# Editing a nanobody against a bacterial endonuclease

The target is a bacterial endonuclease, an enzyme that cuts within a nucleic acid chain, and its sequence here may cover just one domain.

Target sequence: MPFHVYILQSDSDQSLYIGHTSNFEDRFLRHNQGRSTYTKARRPWRLLYREEVETRASAVRRERELKSFHSRDILLELAKNKR

The site includes strand residues Gln14 to Ile18, loop residues Ser12, Asp13, Tyr38 and Arg42, and helical residues such as Lys67, Phe69, Arg72 and Leu75. The binder is a 126-residue nanobody, numbered sequentially rather than by an antibody scheme.

Starting design: QVQLVESGGGPVEAGGSLRLSCAASGRNVRDLYIAWFRQAPGKEREFLSVLYWGTGTPSIADSVKGRFTMSRDPAKITVYLQMNGLKPEDTAVYYCAAARLLIVGSQENPRGYDDWGQGTQVTVSS

Backbone model:
Amino acid sequence: MPFHVYILQSDSDQSLYIGHTSNFEDRFLRHNQGRSTYTKARRPWRLLYREEVETRASAVRRERELKSFHSRDILLELAKNKR
Amino acid sequence: QVQLVESGGGPVEAGGSLRLSCAASGRNVRDLYIAWFRQAPGKEREFLSVLYWGTGTPSIADSVKGRFTMSRDPAKITVYLQMNGLKPEDTAVYYCAAARLLIVGSQENPRGYDDWGQGTQVTVSS
């Protein structure tokens, strides 16, 4: 029912991946199994940040907002202060 | 704060090969993500590849996968774009660009790159 917006960090090159999904556990596994084009080359990935939102539209807006922060420090600070 | 200088462009026959170089200089250049883009006349800049200097493992755009490869020379702070099987539609100005943050899935957006080279012209004749 709820959607998740998440940030992953690559252990191989420290790049970030930002996405949304209705099933986080499945999607996270697929990223680390190499079943996603954008993330397979930079495996393994660890979860940096996740939040729940009520609708797909809110998830899309939030994902876009997170991507608009072109700053590692801002995104890492968000992850540190959440939860 | 980072300077990027491309070289190695020029005319080449269809089916031929060319290797472009991008020399980087400035502060903390070993922490950079370095990308190749190209811009054909009348078109927007097109992402080709990116690598993180530290690991040197590139990500290549599907449109050129199998023909283009990207690599680095650790000794010279230089990245390369090896282009094989060149076609007339590969004619463009080729740019290298640098960023200190890479968000995968947004790597094709030129706005994510802070520093750009002047570009080098590649012209593929039929």
């Amino acid at each position: 029912m709820p959607f998740h917006v998440y940030i992953l960090q690559s252990d191989s090159d420290q790049s970030l991946y930002i996405g949304h999904t209705s099933n986080f556990e499945d999607r996270f596994l697929r990223h680390n199994q190499g079943r996603s084009t954008y993330t397979k080359a930079r495996r393994p990935w660890r979860l940096l940040y996740r939040e729940e939102v009520e609708t797909r539209a809110s998830a899309v807006r939030r994902e876009r907002e997170l991507k608009s922060f072109h700053s590692r420090d801002i995104l890492l600070e968000l992850a540190k202060n959440k939860r | 704060q980072v300077q990027l200088v491309e070289s190695g462009g020029g005319p080449v026959e269809a089916g031929g090969s060319l290797r472009l170089s991008c020399a980087a200089s400035g502060r903390n250049v070993r922490d950079l993500y370095i990308a190749w883009f190209r811009q054909a006349p009348g078109k927007e800049r097109e992402f080709l590849s990116v690598l993180y200097w530290g690991t040197g493992t590139p990500s290549i755009a599907d449109s050129v996968k199998g023909r283009f490869t990207m690599s680095r020379d650790p000794a010279k702070i230089t990245v390369y774009l090896q282009m094989n099987g060149l076609k007339p539609e590969d004619t463009a100005v080729y740019y290298c660009a640098a960023a200190r943050l890479l968000i995968v899935g947004s790597q094709e957006n030129p706005r994510g790159y802070d520093d750009w080279g002047q570009g080098t012209q590649v012209t593929v004749s039929s």

Every structure and binding effect below is computed, and none has been measured. Each variant is built from, and compared with, the best design so far, called the working design.

1. Q: Binder Tyr33, in CDR1, hydrogen bonds to target Arg72 and the backbone of Asp13 and Ser15, and rests against Ser15. Does Tyr33 to His make a better or a worse predicted binder? A: A better one, and it becomes the working design. His33 only grazes target Asp13 and Ser15, and binder Leu101 loses contact with target Ser71, but binder Asp114 gains a salt bridge to target Arg72. The shorter ring may leave that arginine free to pair with a charged partner.

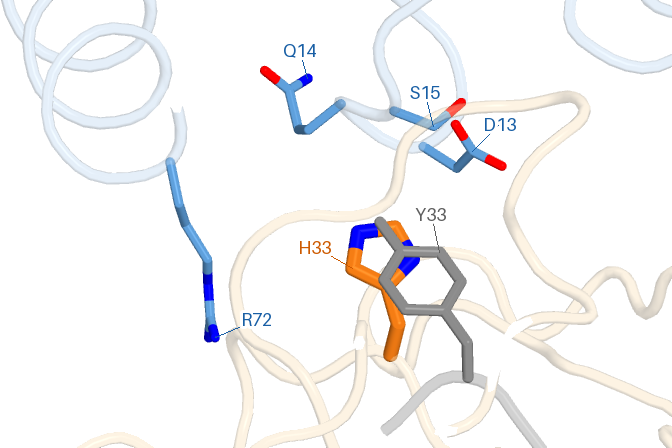
Tyr33 to His near target Asp13, Gln14, Ser15 and Arg72, with the old side chain gray, the new one orange and target residues blue. Here and below, any dashes link polar atoms that lie close in one sampled model; some don't hold up in repeat predictions, and the text doesn't count them.

2. Q: Thr55, in CDR2, brushes target Ser12 and Asp13. Leu102, in CDR3, sits against target Ser15 and shares a backbone hydrogen bond with Leu16. If we make Thr55 to Asp and Leu102 to Pro, do we lose predicted affinity? A: Yes, it falls sharply, and the model cannot place the binder reliably. Proline lacks a backbone NH and may disrupt the pairing with the target strand, while aspartate may repel target Asp13. Either edit could be responsible.

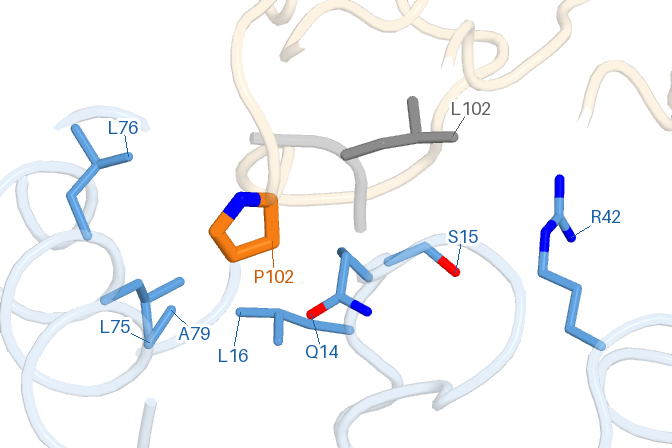
Leu102 to Pro, with the variant laid onto the earlier design's pose, near target Ser15, Leu16 and Arg42.

3. Q: Ser106, in CDR3, makes only glancing contact with target Lys67. Does Ser106 to Gln send predicted binding up, send it down, or leave it flat? A: Up, and the edit is carried forward. Gln106 hydrogen bonds to the backbone of target Lys67, and binder Arg111 now lies against target Phe69. Glutamine's extra length probably bridges a gap that serine cannot.

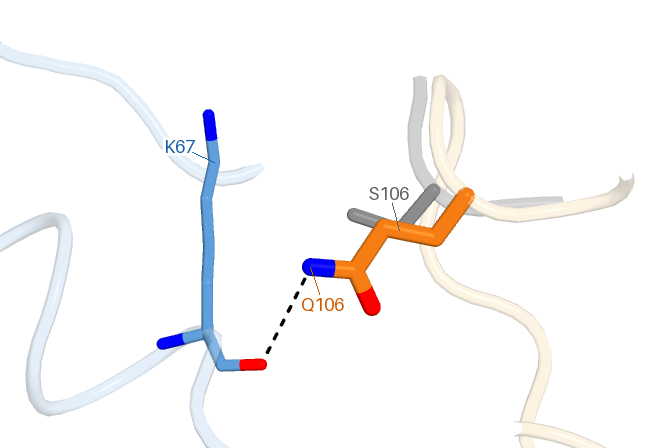
Ser106 to Gln beside target Lys67.

4. Q: Tyr52, in CDR2, leans on target Asp13. Would the Tyr52 to Arg variant be expected to bind less well than the working design? A: Yes, far less well, so tyrosine stays. Arg52 touches target Asp13 and Gln14 but forms no salt bridge, despite the acid next door. The contacts do not explain so large a drop, though a rigid ring may suit this surface better than a flexible, charged chain.

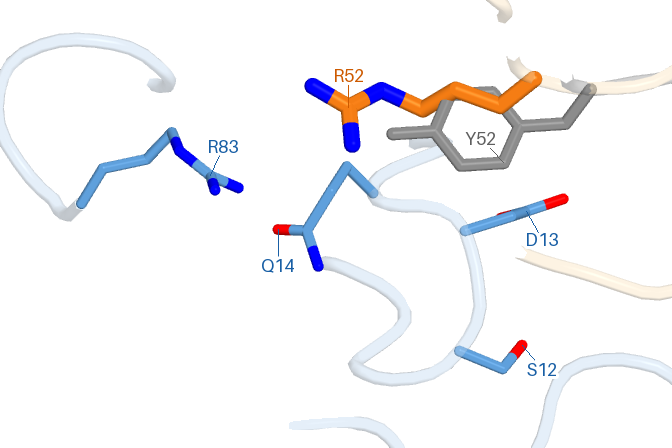
Tyr52 to Arg near target Ser12, Asp13, Gln14 and Arg83.

5. Q: Arg100, in CDR3, skims target Arg72 and Leu76. Does Arg100 to Gln push predicted affinity up or down? A: Neither direction, it seems, and the working design keeps arginine. Gln100 just grazes target Leu76. Removing a positive charge near target Arg72 might sound helpful, but this side chain appears too loosely engaged for it to matter.

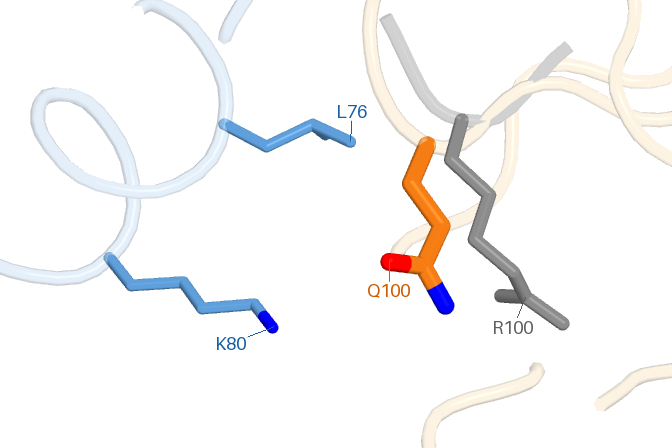
Arg100 to Gln near target Leu76 and Lys80.

6. Q: Trp53, in CDR2, has no lasting contact with the target. Is the binder predicted to be better or worse after Trp53 to Leu? A: Better, and Leu53 joins the working design. Leucine makes no lasting contact either, but binder His33 now rests against target Asp13 and hydrogen bonds to its backbone. The benefit looks indirect: removing a bulky ring may let the neighbouring loops settle closer to the target.

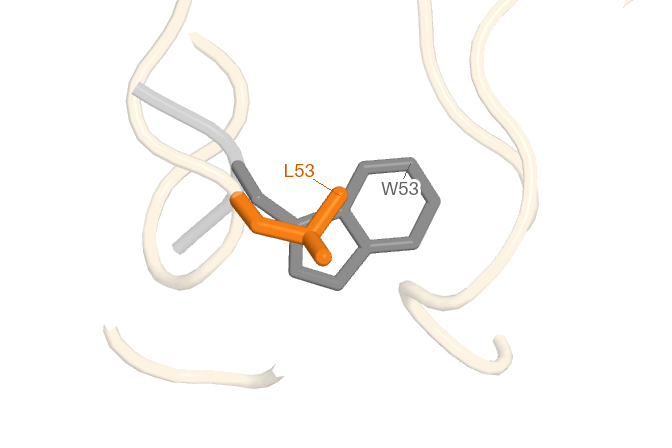
Trp53 to Leu, with no target residue close enough to be drawn.

7. Q: Thr55 lightly touches target Ser12. Leu101, in CDR3, nestles among target Leu16, Arg72, Leu75 and Leu76, with a backbone hydrogen bond to Arg72. Do Thr55 to Phe and Leu101 to Phe together cost predicted affinity? A: Yes, a great deal, and no dependable pose emerges. One ring may crowd the leucine-rich patch, or the other may fit poorly against the polar loop. The paired edits leave this unresolved.

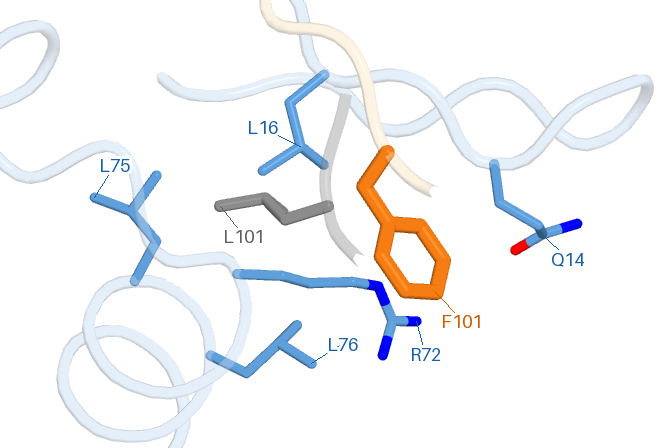
Leu101 to Phe among target Leu16, Arg72, Leu75 and Leu76.

8. Q: His33 touches target Asp13 and hydrogen bonds to its backbone, while Ser59, in CDR2, hardly reaches target Arg42. Up, down or flat: how do His33 to Tyr and Ser59 to Glu affect predicted binding? A: Up, and both edits are kept. Tyr33 hydrogen bonds to the backbone of target Asp13, Gln14 and Ser15, and Glu59 forms a salt bridge with target Arg42. Either could supply the gain. Histidine was preferred in the first variant, so the best residue at 33 may depend on its surroundings, which now include Leu53 and Glu59.

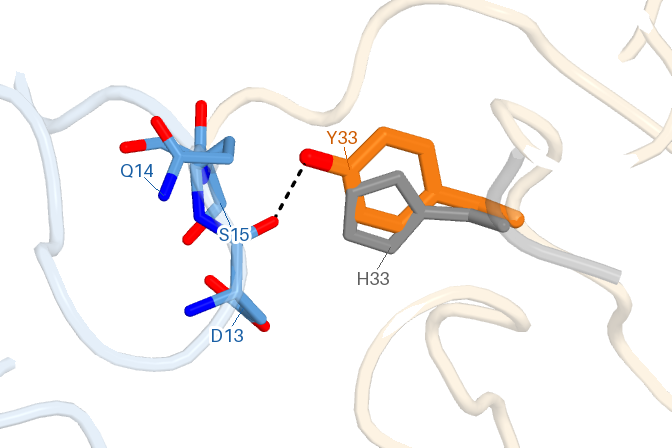
His33 to Tyr beside target Asp13, Gln14 and Ser15.

9. Q: Leu102 lies against target Ser15 and pairs with the Leu16 backbone, and Gly112, in CDR3, grazes target Phe69. Would Leu102 to Asn with Gly112 to His be expected to weaken binding? A: Yes, severely. Asn102 keeps the old contacts and adds a hydrogen bond to target Ser15, and His112 adds one to target Arg72. However, binder Tyr33 and Tyr52 lose their contacts with target Gln14, and binder Gln106 loses its bond to target Lys67. Giving up either leucine's hydrophobic surface or glycine's flexibility may unsettle the loop.

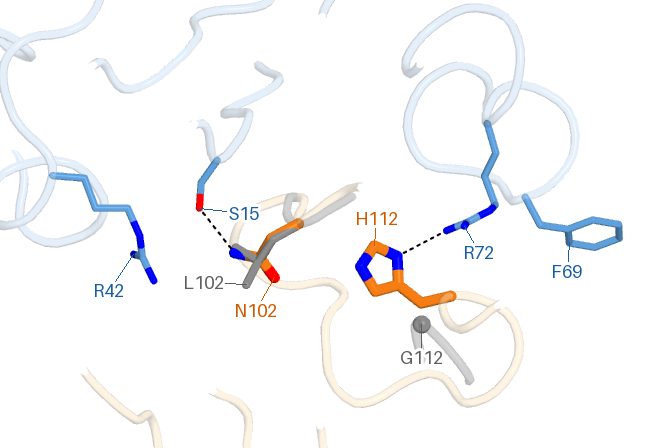
Leu102 to Asn and Gly112 to His near target Ser15, Arg42, Phe69 and Arg72.

10. Q: Leu101 fits against target Leu16, Arg72 and Leu75. Which way does Leu101 to Trp move predicted affinity? A: Steeply down. Trp101 still touches target Leu16 but trades Arg72 and Leu75 for Leu48 and Leu76, and binder Gln106 loses its bond to target Lys67. The large ring probably cannot sit where leucine does and displaces CDR3. Matching a hydrophobic patch takes the right shape as well as the right chemistry.

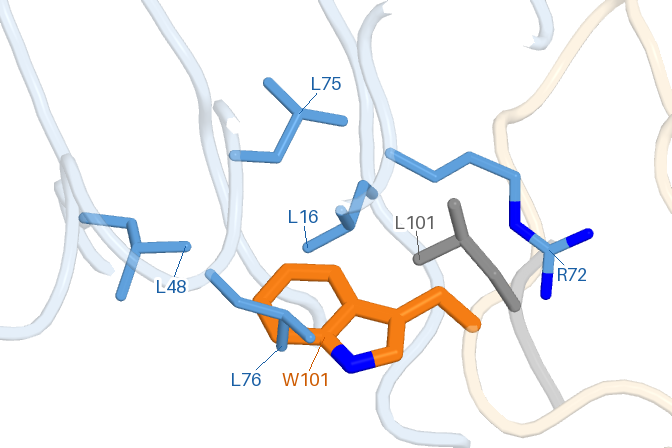
Leu101 to Trp among target Leu16, Leu48, Arg72, Leu75 and Leu76.

11. Q: Thr55 now hydrogen bonds to the backbone of target Ser12, and Asp114, in CDR3, forms the salt bridge with target Arg72. Do Thr55 to Lys and Asp114 to Leu give a better or a worse predicted binder? A: A much worse one. Lys55 touches target Ser12 and bonds to the Asp11 backbone, while Leu114 makes no stable contact. Binder Tyr52 loses target Gln14, binder Leu101 loses target Leu75, and binder Gln106 touches target Lys67 without its hydrogen bond. The missing salt bridge is a plausible cause, but lysine may share the blame.

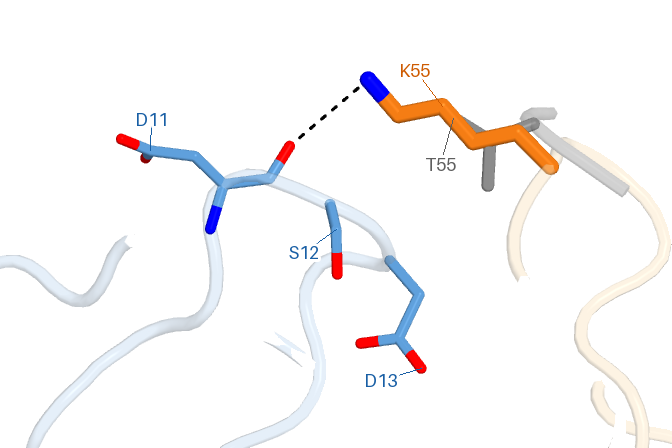
Thr55 to Lys beside target Asp11, Ser12 and Asp13.

12. Q: Glu59 pairs its charge with target Arg42. If we make Glu59 to Gln, do we lose predicted affinity? A: No, it stays about level, and the working design keeps glutamate. Gln59 hydrogen bonds to the same arginine, and binder Ile103 gains contact with target Leu75. A polar group with enough reach seems to serve here, with or without the charge.

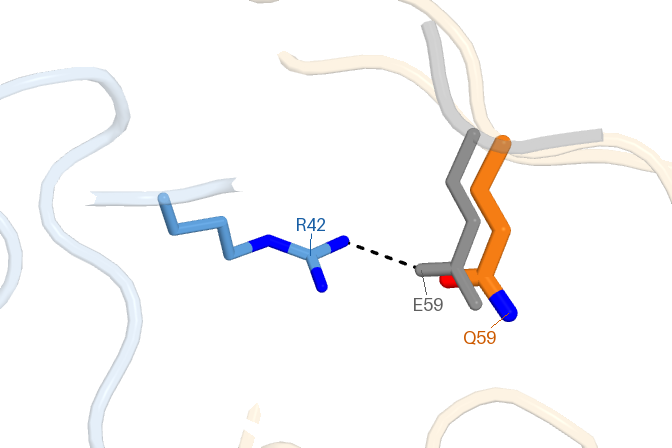
Glu59 to Gln beside target Arg42.

13. Q: Val104, in CDR3, shares a backbone hydrogen bond with target Leu16 and tucks against Tyr17, Tyr38 and Arg42. Is predicted binding up, down or flat after Val104 to Trp? A: Down, by a wide margin. Trp104 keeps the backbone bond and still touches target Tyr38 and Arg42, but leaves Tyr17 and instead contacts and hydrogen bonds to Ser15. Binder Tyr33 and Tyr52 lose target Gln14, and binder Gln106 loses its bond to target Lys67. Compact, strand-friendly valine probably fits a space that tryptophan overfills.

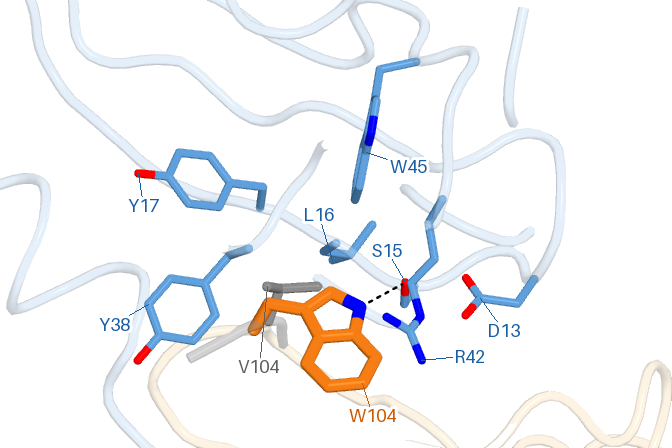
Val104 to Trp among target Ser15, Leu16, Tyr17, Tyr38 and Arg42.

14. Q: Tyr33 hydrogen bonds to the backbone of target Asp13, Gln14 and Ser15. Would the Tyr33 to Glu variant be expected to bind less well than the working design? A: Yes, much less well, with no trustworthy pose. Tyrosine and histidine both have rings that can donate a hydrogen bond. Glutamate ordinarily cannot donate one, and its charge may be repelled by target Asp13 and nearby backbone oxygens.

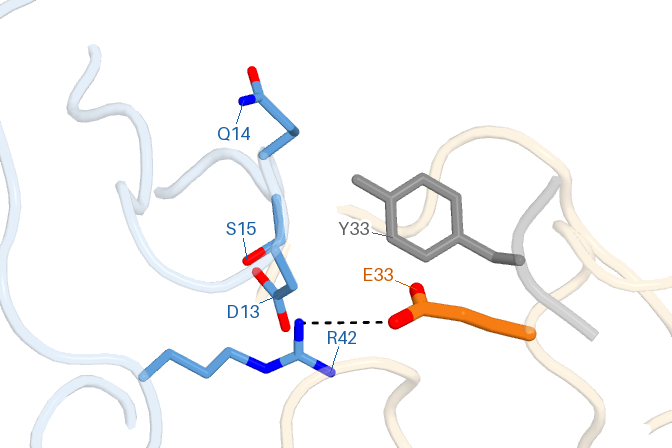
Tyr33 to Glu near target Asp13, Gln14, Ser15 and Arg42.

15. Q: Leu102 covers target Ser15 while its backbone bonds to Leu16. Does Leu102 to Asp raise or lower predicted affinity? A: It lowers it greatly, and the model finds no convincing placement. This edit comes alone, so the loss belongs to position 102. Burying a charge beside the paired backbones is probably costly, and leucine may also help shield that pairing from water.

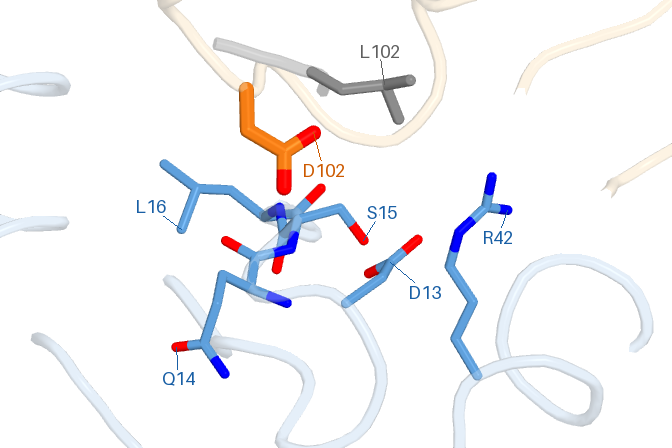
Leu102 to Asp, with the variant laid onto the earlier design's pose, near target Asp13, Ser15, Leu16 and Arg42.

16. Q: Tyr33 bonds to the target backbone from Asp13 to Ser15, and Leu101 sits against target Leu16, Arg72 and Leu75. Is the predicted binder better or worse with Tyr33 to Val and Leu101 to Phe? A: Far worse. Val33 has no sustained target contact, and Phe101 keeps target Leu16 and Arg72 but swaps Leu75 for Ser71. Binder Gln106 loses its bond to target Lys67, and binder Arg111 leaves target Phe69. Valine's lack of a polar tip and phenylalanine's bulk could each contribute.

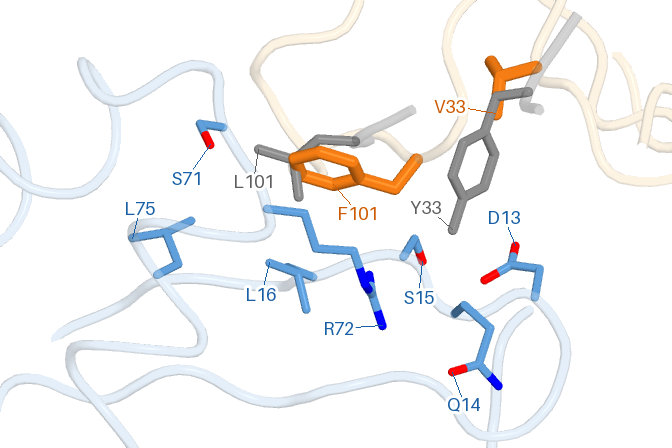
Leu101 to Phe and Tyr33 to Val near target Asp13 to Leu16, Ser71, Arg72 and Leu75.

17. Q: Leu102 contacts target Ser15 and the Leu16 backbone, and its CDR3 neighbour Ile103 rests on target Ile18. If we make Leu102 to Tyr and Ile103 to Leu, do we lose predicted affinity? A: Yes, heavily, and the binder adopts a different pose. Tyr102 keeps the backbone bond, touches target Leu16, Ile18, Lys67, Arg72 and Leu75, and hydrogen bonds to the backbone of Phe69 and Ser71. Leu103 is left without a firm contact. Tyrosine seems to take over space that binder Leu101 and Ile103 used, so its many contacts may come at their expense, though neither edit is isolated.

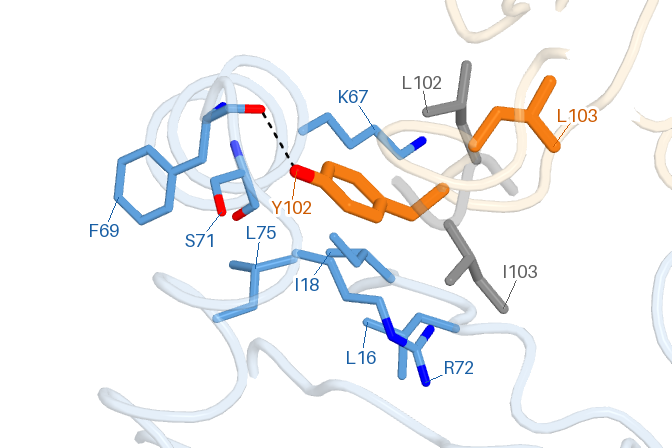
Leu102 to Tyr and Ile103 to Leu, with the old binder laid onto the new pose, near target Leu16, Ile18, Lys67, Phe69, Arg72 and Leu75.

The best design overall is variant 8, which has a confidently modelled interface and is predicted to bind far better than the start. Its net edits are Trp53 to Leu, Ser59 to Glu and Ser106 to Gln, with position 33 back at tyrosine.

Final design: QVQLVESGGGPVEAGGSLRLSCAASGRNVRDLYIAWFRQAPGKEREFLSVLYLGTGTPEIADSVKGRFTMSRDPAKITVYLQMNGLKPEDTAVYYCAAARLLIVGQQENPRGYDDWGQGTQVTVSS

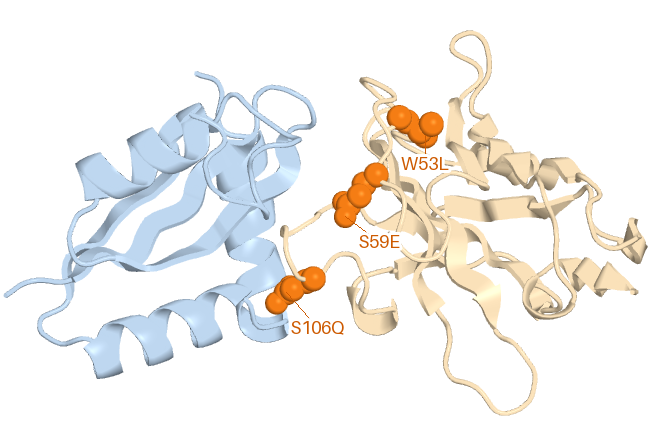
The final complex, with the target pale blue, the binder pale orange and side chains that differ from the start as orange spheres.

So what does this target want? The predictions favor a core of modestly sized hydrophobic side chains in CDR3. Binder Leu102 and Val104 pair their backbones with target Leu16, and Val104 also meets target Tyr17, Tyr38 and Arg42. Binder Leu101 fits against target Leu16, Arg72 and Leu75, while binder Ile103 covers target Ile18.

Around that core, they favor a hydrogen-bonding ring at binder position 33 and tyrosine at 52, facing the target's Asp13 region, with leucine over tryptophan at 53. Glutamine at 106 reaches the target Lys67 backbone, and glutamate or glutamine at 59 suits target Arg42. Binder Thr55 and Asp114, which engage target Ser12 and Arg72, look worth keeping, although neither was edited alone. Position 100 accepts arginine or glutamine.

The predictions argue against tryptophan at binder positions 101 and 104, acids at 33 and 102, and arginine at 52. Phenylalanine at 101 and proline, asparagine or tyrosine at 102 are also suspect, though seen only in paired edits. Above all, they favor preserving the snug fit of CDR3 over adding contacts that disturb it.